Nanobody variants against chorismate dehydratase

The target was chorismate dehydratase from Thermodesulfobacteriales, an enzyme of menaquinone biosynthesis. Its site combined a largely hydrophobic helical surface, a neighboring strand offering hydrogen bonds, and a patch of mixed charged and nonpolar residues.

Target sequence: MLKIGLVSYLNTAPLVWGLNKQKTAWGIYEAHPSELNRLLSQGELDMALVSSFEYAAHAENYLLLPDISISATGRVGSVLLFSRLPLEKLSHQEIVLTRASATSVALLKLLLEDFCGLKPLYRPGTYEESRDASAYLAIGDEALILRTKNNFLECHDLAALWMEHTRLPFVFAVLAVRKEAWEQKKDTIKAFARELYLSRAKGTAALGDIAKACRNLTSLGINECLVYLKGIEYDLSGLKQEALRVFFRHLVRRGEIPKLPELKFVEL

Starting nanobody: QLQLVESGGGLVQAGGSMRLSCAASGSVSGYLMGWHRQAPGKQRELVAAIINDVTNYDDSVKGRFTISRDNTKNTVYLQMNSLKVEDTAVYYCARLRVVSLFDFYWGQGTQVTVSS

This is the structural model for those sequences.
């Protein structure tokens, strides 16, 4: 049985909206990113949606499913730097960094240090631990809920900042396939891929229904949820692949990963 | 399969306090966790939600109830203060399931009865 990990975030819903829940050829495990990374690295999952940083750090072990990502062109809405100060005043100020995403932390440092020329001080922590700091980096559904509270002077979308400086989209997550799983389970992986592409088509055509379904599940109203979901993209086109390579070159230059990975795809 | 087990319910007089616990068989860190309640003859309703340290509350309980978590024990808590008779309900712990199209893992529930 093919074992597939998917991220437990609202932005995953359009990708899976049309999946047949009664299929028995694959099992879907829903978890947060760090749990999926662990299960995939241990071989307990055959494939999983993983952050771009996780892929880059372990690229020799994985192939990619073609044309699947979680990405944004401009605003992503769910990767947010909340600041008690104007952005330009963050040099020598403490920023509390979520532990939930190495990709978002690496992107923040690149944006603030290399693109904006700032020299902030960072420490890992939670939202509560950020009360005495100048800013807090939040991601995912936490960021969406926190945005509704108006507790900060400024709110900066990291994908928007990336677009401002690079003119490129940003790819937050990709669907990684273990090389051993591809060798052993090709036909099932191909069958799953076909179902996933159909599901994405149904989900992206049904964002209004998805927004209605998440009503009263978060602090977002239907309209706010719809606006958020419209900003998320799920393709991994040539431009998205180039954007990934640009991000990875920055990671290598900064010493965050040891070498530039090649993007290698399963052949469907 | 995630299991959620609530405890801490019972009988309490109006104005009193009670703390509910929800023990999870897996991690609570990074997931949207919540407490829901169902009063006799009513629909199940969200009372409080938490993801990491960020919380949200139904207006009927703001300032009286506090949701919290302990990641090392995989436990979610609901501290209920200044209890009212209308808080009488079965309280359910839940974890949101996005891939299951916004269904939840549910606990079995714990009864809270507030007497006048």
């Amino acid at each position: 049985m093919l074992k597939i990990g998917l991220v437990s975030y609202l932005n995953t819903a359009p990708l899976v909206w049309g999946l047949n829940k009664q299929k028995t050829a694959w099992g879907i495990y829903e978890a947060h990113p760090s749990e999926l990374n662990r299960l995939l690295s241990q071989g307990e999952l055959d494939m999983a949606l993983v952050s771009s940083f996780e892929y880059a750090a372990h690229a020799e072990n994985y192939l990619l499913l073609p044309d699947i990502s979680i990405s944004a062109t401009g605003r992503v809405g769910s990767v947010l730097l909340f600041s008690r100060l104007p952005l330009e005043k963050l040099s020598h100020q403490e920023i509390v960094l979520t532990r939930a995403s190495a990709t978002s932390v690496a992107l923040l440092k690149l944006l603030l240090e290399d693109f904006c020329g700032l020299k902030p001080l960072y420490r890992p922590g939670t939202y509560e631990e950020s009360r005495d700091a100048s800013a807090y980096l939040a991601i995912g559904d936490e960021a969406l809920i926190l945005r509704t509270k108006n507790n900060f002077l400024e709110c900066h979308d990291l994908a928007a900042l990336w677009m401002e400086h690079t003119r490129l989209p940003f790819v937050f997550a990709v669907l990684a396939v273990r090389k051993e799983a591809w060798e052993q389970k090709k036909d099932t992986i191909k069958a799953f891929a076909r179902e996933l592409y159909l599901s994405r088509a149904k989900g992206t055509a049904a964002l209004g229904d998805i927004a209605k379904a998440c009503r009263n599940l978060t602090s977002l109203g239907i309209n706010e949820c719809l606006v958020y979901l419209k900003g998320i993209e799920y393709d991994l086109s040539g431009l998205k692949q180039e954007a990934l390579r640009v991000f990875f070159r920055h990671l290598v230059r900064r010493g965050e990963i040891p070498k530039l990975p090649e993007l290698k795809f399963v052949e469907l | 399969q995630l299991q959620l087990v609530e405890s801490g319910g019972g009988l309490v007089q109006a104005g009193g306090s009670m703390r509910l616990s929800c023990a999870a068989s897996g991690s609570v860190s990074g997931y949207l966790m919540g407490w829901h309640r169902q009063a006799p003859g009513k629909q199940r309703e969200l009372v409080a939600a938490i993801i990491n340290d960020v919380t949200n509350y139904d207006d009927s309980v703001k300032g009286r109830f506090t949701i919290s978590r302990d990641n090392t024990k995989n436990t979610v808590y609901l501290q209920m203060n200044s209890l009212k008779v209308e808080d009488t309900a079965v309280y359910y712990c839940a974890r949101l399931r996005v891939v299951s199209l916004f269904d939840f893992y549910w606990g079995q529930g714990t009864q809270v009865t507030v007497s006048s």

All structures and outcomes here were predicted computationally, and none was tested by experiment. Residues are numbered sequentially along each chain, not by an antibody scheme.

At the start, the binder's CDR3 lay against target Leu10, Trp17 and Leu217, and its backbone hydrogen-bonded to target Glu30. CDR2 covered the patch around target Glu142, while CDR1 met target His32.

In round 1, scoring N52K/V98Y suggested far poorer binding. Binder Asn52 had hydrogen-bonded to target Glu142, and binder Val98 had nestled against target Tyr9, Leu10 and Ala13. The variant could not be placed reliably, so a lost bond or a crowded ring could only be guessed at. The start remained the running best.

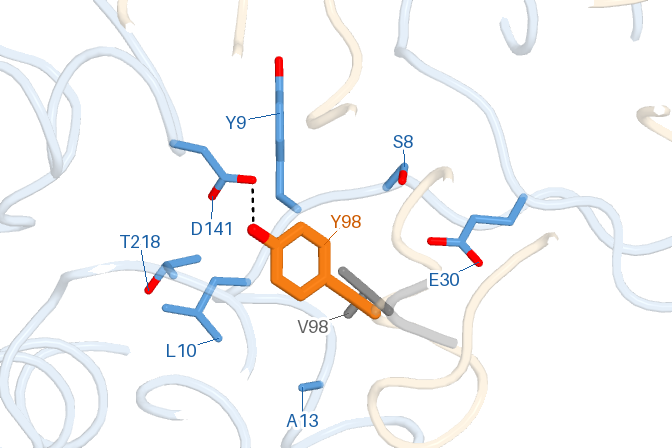
V98Y near target Tyr9, Leu10 and Ala13, with the old side chain gray, the new one orange and target residues blue. Here and below, any dashes link polar atoms that lie close in one sampled model; the text counts only contacts that most of the models share.

Once L96P was made in round 2, the predicted interaction was greatly strengthened. This CDR3 position touched target Leu217 before and after, but target Thr218 gained contact with binder framework residue Leu46 and a hydrogen bond from binder Asn56 to its backbone. Proline restricts the backbone and may have seated the whole nanobody better. L96P was carried forward.

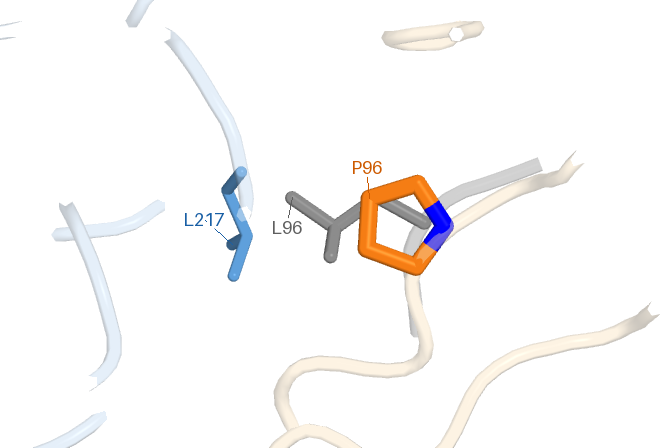
L96P beside target Leu217.

In round 3, Y31Q/V98F looked like a far worse predicted binder than the running best. In CDR1, glutamine gave up tyrosine's contacts with target Ser8 and Ala31 and only grazed His32. Binder Phe98 reached target Leu217, but the recent gains at Thr218 vanished. Either mutation could have been responsible, and neither was kept.

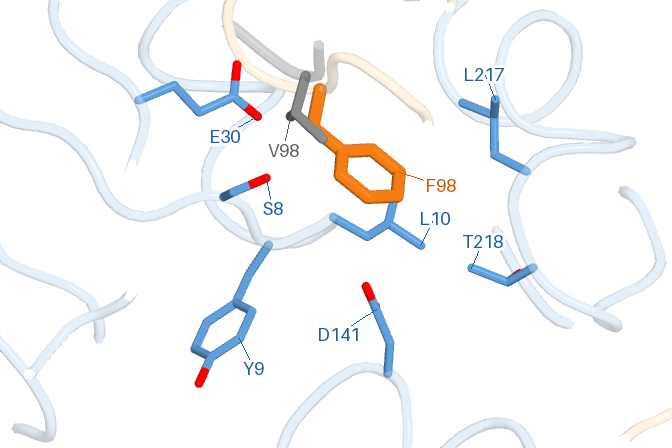
V98F with target Ser8, Tyr9, Leu10 and Leu217.

Scoring S100N/F104P in round 4 suggested much better binding. In CDR3, Asn100 rested against target Lys21, which serine had only brushed, while Pro104 largely withdrew from target Leu217. Binder Val98 added contacts with target Ser8, Thr12 and Glu30, hinting at a resettled loop. Both mutations joined L96P in the running best, their contributions unseparated.

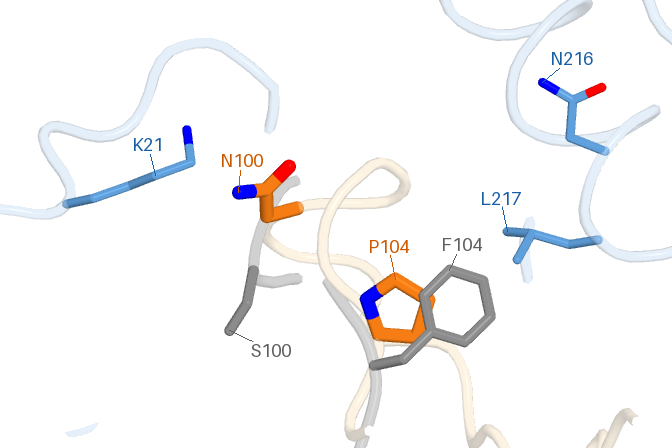
S100N/F104P with target Lys21, Asn216 and Leu217.

With F102S made in round 5, the modelled interaction was roughly preserved. Binder Phe102 had lain against target Trp17 and Ala213, whereas serine found no lasting partner. The ring therefore seemed dispensable despite its contacts, but the mutation was not adopted.

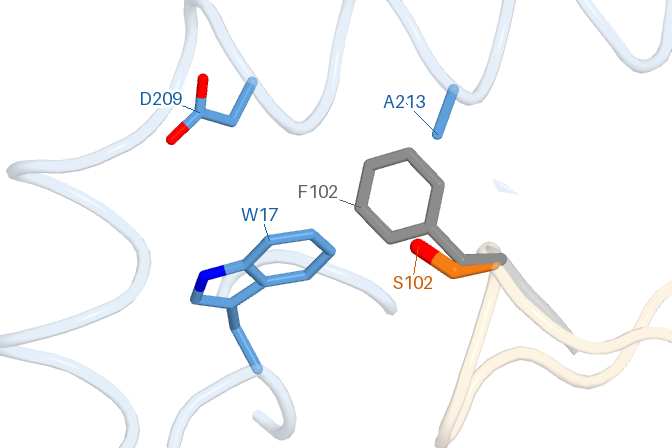
F102S near target Trp17 and Ala213.

The N56R variant of round 6 was predicted to bind about as well as the running best. In CDR2, Asn56 had hydrogen-bonded to target Lys149 and the Thr218 backbone. Arginine lost the former bond, kept the latter, and added bonds to target Thr148 and the Ser219 backbone. Ordering a long, flexible side chain may have offset those gains, and asparagine stayed.

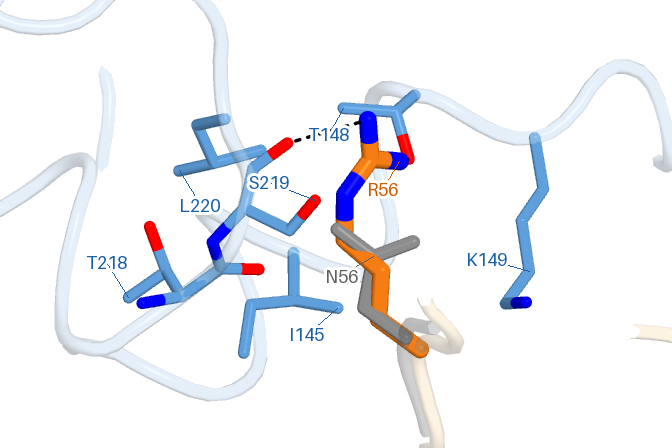
N56R among target Thr148, Lys149, Thr218 and Ser219.

In round 7, scoring N100G suggested poorer binding, and it was dropped. Glycine traded asparagine's packing against target Lys21 for a backbone hydrogen bond. Binder Arg97 gained a salt bridge to target Glu30, but binder Tyr31 lost target Ser8 and Ala31. A looser CDR3 may have shifted the interface.

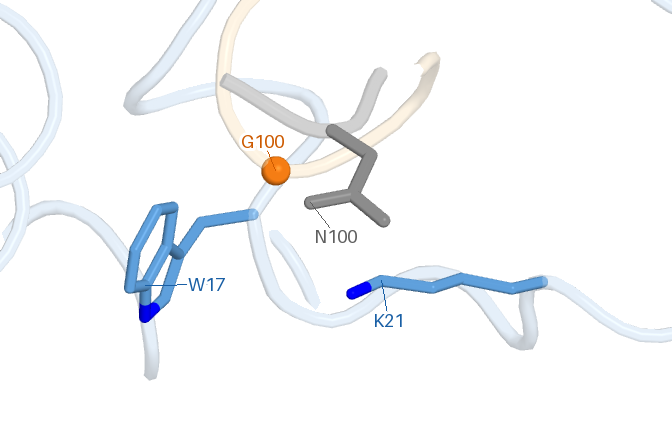
N100G beside target Trp17 and Lys21.

Once N56T/F102G was made in round 8, the predicted interaction was severely undermined. Binder Thr56 lacked asparagine's hydrogen bonds, Gly102 held no stable contact, and Leu46 lost target Asn216, Leu217 and Ser219. Since serine had been tolerated at 102, the missing bonds or glycine's flexibility seemed likelier causes than the missing ring. Both mutations were discarded.

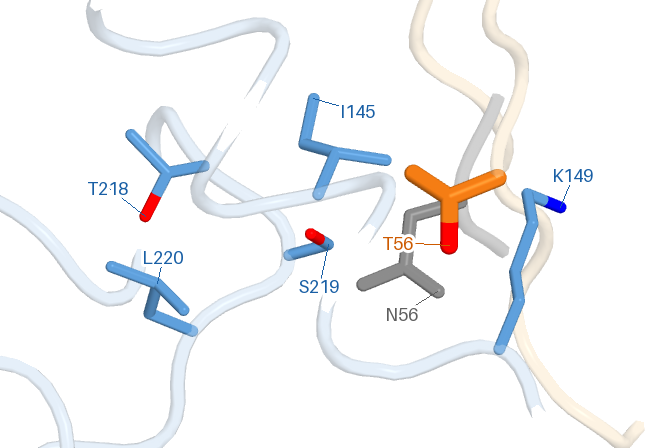
N56T with target Ile145, Lys149, Thr218 and Ser219.

In round 9, V54L/L101I looked like a worse binder in the model and was set aside. Binder position 54 still met target Tyr127, Glu142, Ile145 and Leu146, and position 101 still met target Ala13, Ala213 and Leu217. Nearby, binder Asn52 and Asn56 lost some packing. Altered side-chain shape may have mattered, though the contacts gave no clear explanation.

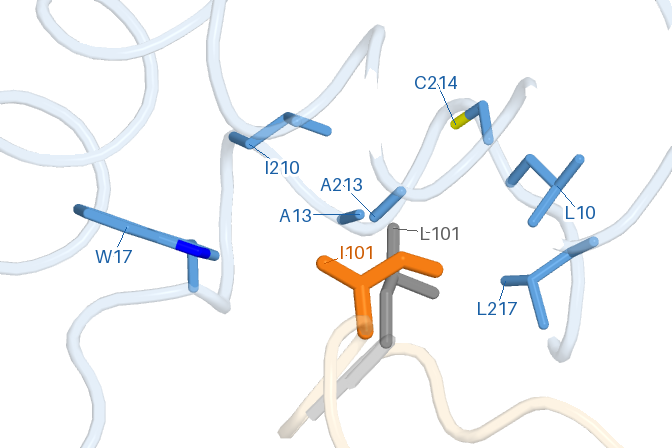
L101I among target Ala13, Ala213 and Leu217.

Scoring Y31F/R97K in round 10 suggested essentially unchanged binding, so the running best stood. Binder Phe31 lost target His32 but held Ser8 and Ala31, and binder Lys97 skimmed target Glu30 as arginine had. Preserving the ring and the charge was apparently enough.

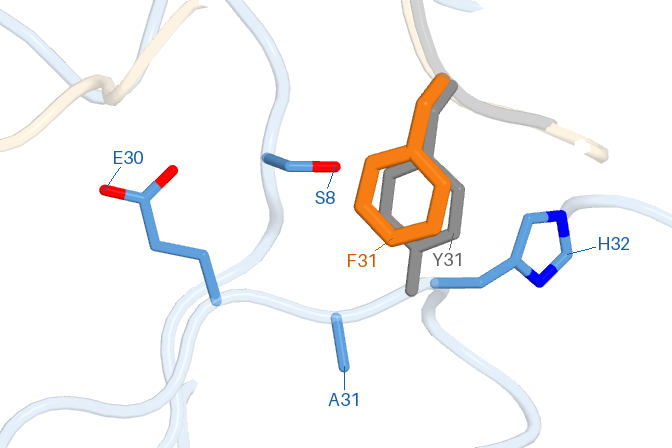
Y31F beside target Ser8, Ala31 and His32.

With T55L/P96Q made in round 11, the computed interaction was greatly weakened, and the pair was rejected. Binder position 55 kept its backbone bond to target Lys149, and position 96 still touched target Leu217, although neighboring CDR2 contacts shifted. This fitted the idea that proline acted through loop shape, but a cost from T55L could not be excluded.

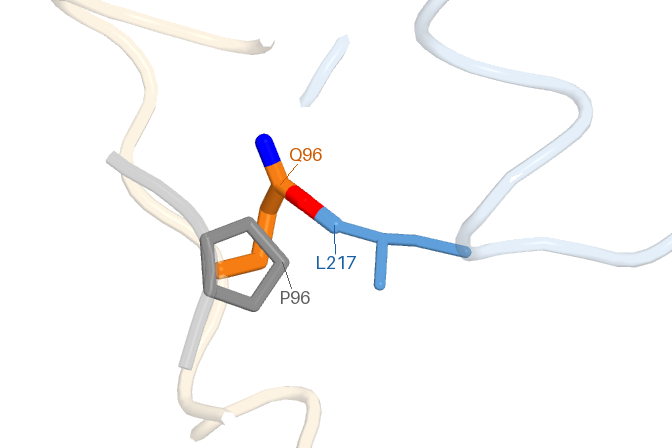
P96Q next to target Leu217.

The V98P/V99L variant of round 12 was predicted to bind worse than the running best and was not retained. Binder Pro98 kept much of valine's packing but lost the backbone hydrogen bond to target Glu30, consistent with proline having no amide hydrogen to donate. Binder Leu99 kept its own bond to that glutamate and reached target Val16 and Leu19.

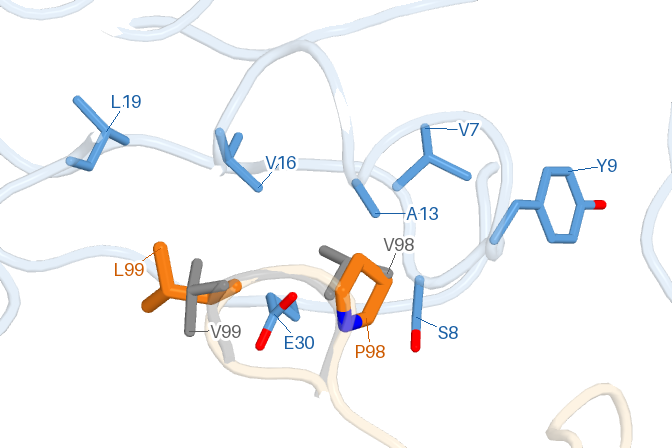
V98P/V99L with target Tyr9, Val16, Leu19 and Glu30.

In round 13, scoring V99L alone suggested little change in binding, and valine stayed. Leucine retained target Ile28 and Glu30, adding contact with Val16 and a backbone bond to Lys21. Its neutrality pointed to V98P as the cause of the previous loss.

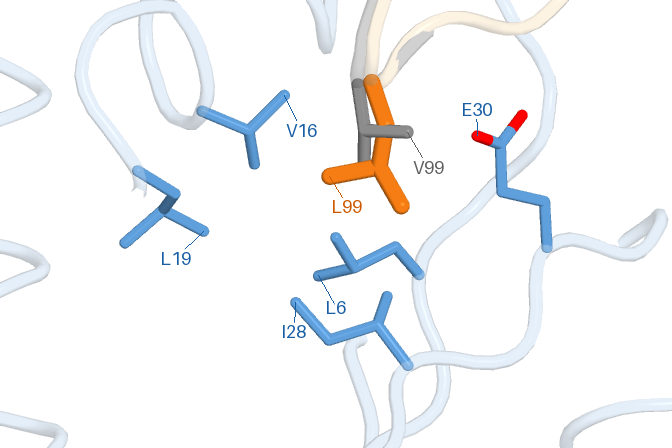
V99L near target Val16, Ile28 and Glu30.

Once N56Q/P104R was made in round 14, the predicted interaction weakened sharply. Binder Gln56 bonded to target Ser219 in place of Lys149 and Thr218, while binder Arg104 leaned on target Leu217 and binder Leu46 lost that contact. Redirected bonds or the loss of proline's stiffness could have explained this, and neither mutation went forward.

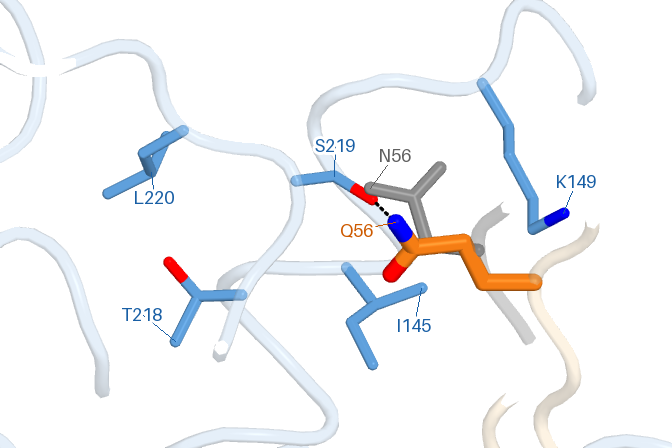
N56Q among target Lys149, Thr218 and Ser219.

In round 15, D53G/V98I looked like neither a better nor a worse predicted binder, leaving the running best in place. Glycine gave up CDR2 hydrogen bonds to target Thr126 and Glu128, while binder Arg69 gained a salt bridge to the latter. Binder Ile98, beta-branched like valine, kept the existing contacts and added target Leu10 and Ala13. The mutations may each have been neutral or may have cancelled.

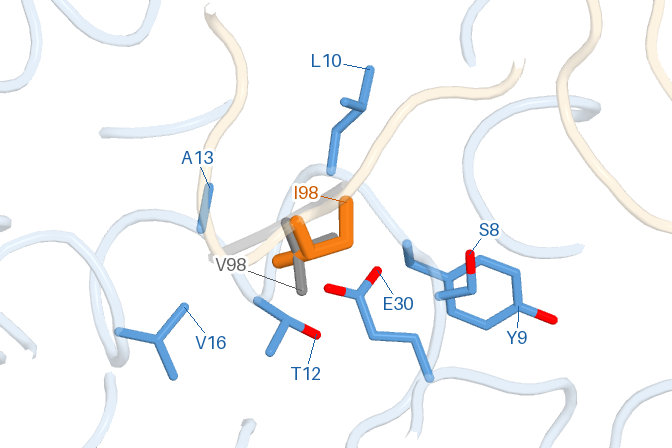
V98I with target Tyr9, Leu10, Ala13 and Glu30.

Scoring A49Q/V98L in round 16 suggested far poorer binding, and it was not kept. In CDR2, Gln49 bonded to the backbone of target Leu217, which alanine had scarcely reached. However, binder Leu98 lost target Thr12, binder Tyr31 and Leu46 lost contacts, and binder Asp53 approached the like charge of target Glu128. Extra bulk at either mutated position may have displaced the nanobody.

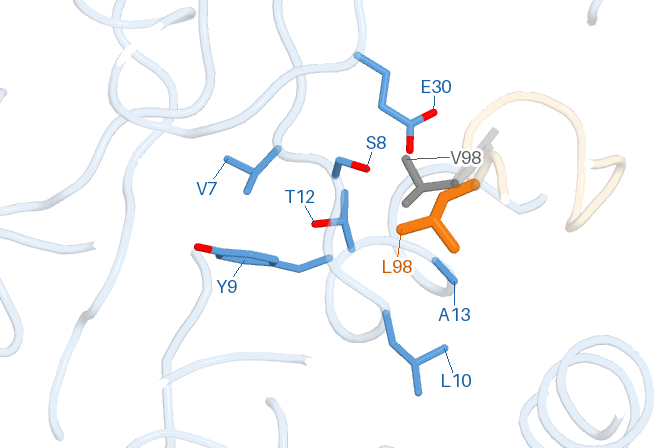
V98L with target Ser8, Tyr9, Thr12 and Glu30.

The best design overall was L96P/S100N/F104P, predicted to bind far better than the start and with a confidently modelled interface.

Final nanobody: QLQLVESGGGLVQAGGSMRLSCAASGSVSGYLMGWHRQAPGKQRELVAAIINDVTNYDDSVKGRFTISRDNTKNTVYLQMNSLKVEDTAVYYCARPRVVNLFDPYWGQGTQVTVSS

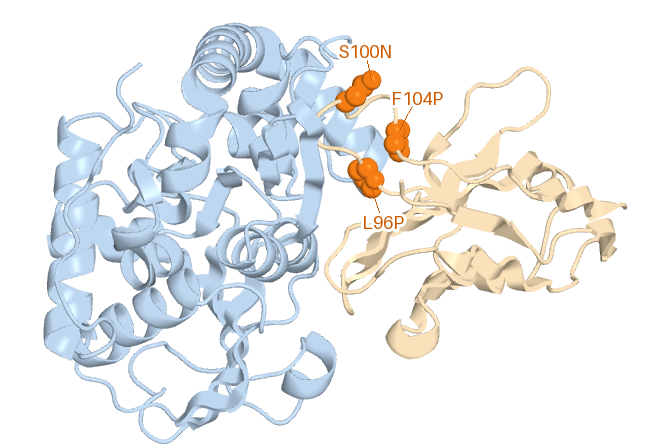
The final complex, with the target pale blue, the binder pale orange and the L96P/S100N/F104P side chains as orange spheres.

The predictions favored a CDR3 with proline at 96 and, as a pair, Asn100 and Pro104. They favored valine or perhaps isoleucine at 98, backbone bonds from 98 and 99 to target Glu30, and Leu101 on the target's hydrophobic helices. Elsewhere in the binder, the interface rested on an aromatic ring at 31, nonpolar Leu46, Ile51 and Val54, Asn52 bonded to target Glu142, and asparagine or arginine at 56 bonded to the target's Thr218 backbone. Binder positions 53, 97, 99 and 102 tolerated some change. The predictions argued against glycine at 100, proline at 98 and, on the weaker evidence of paired mutations, leucine or aromatics at 98, threonine or glutamine at 56, and replacing either proline. Added contacts alone did not reliably improve predicted binding.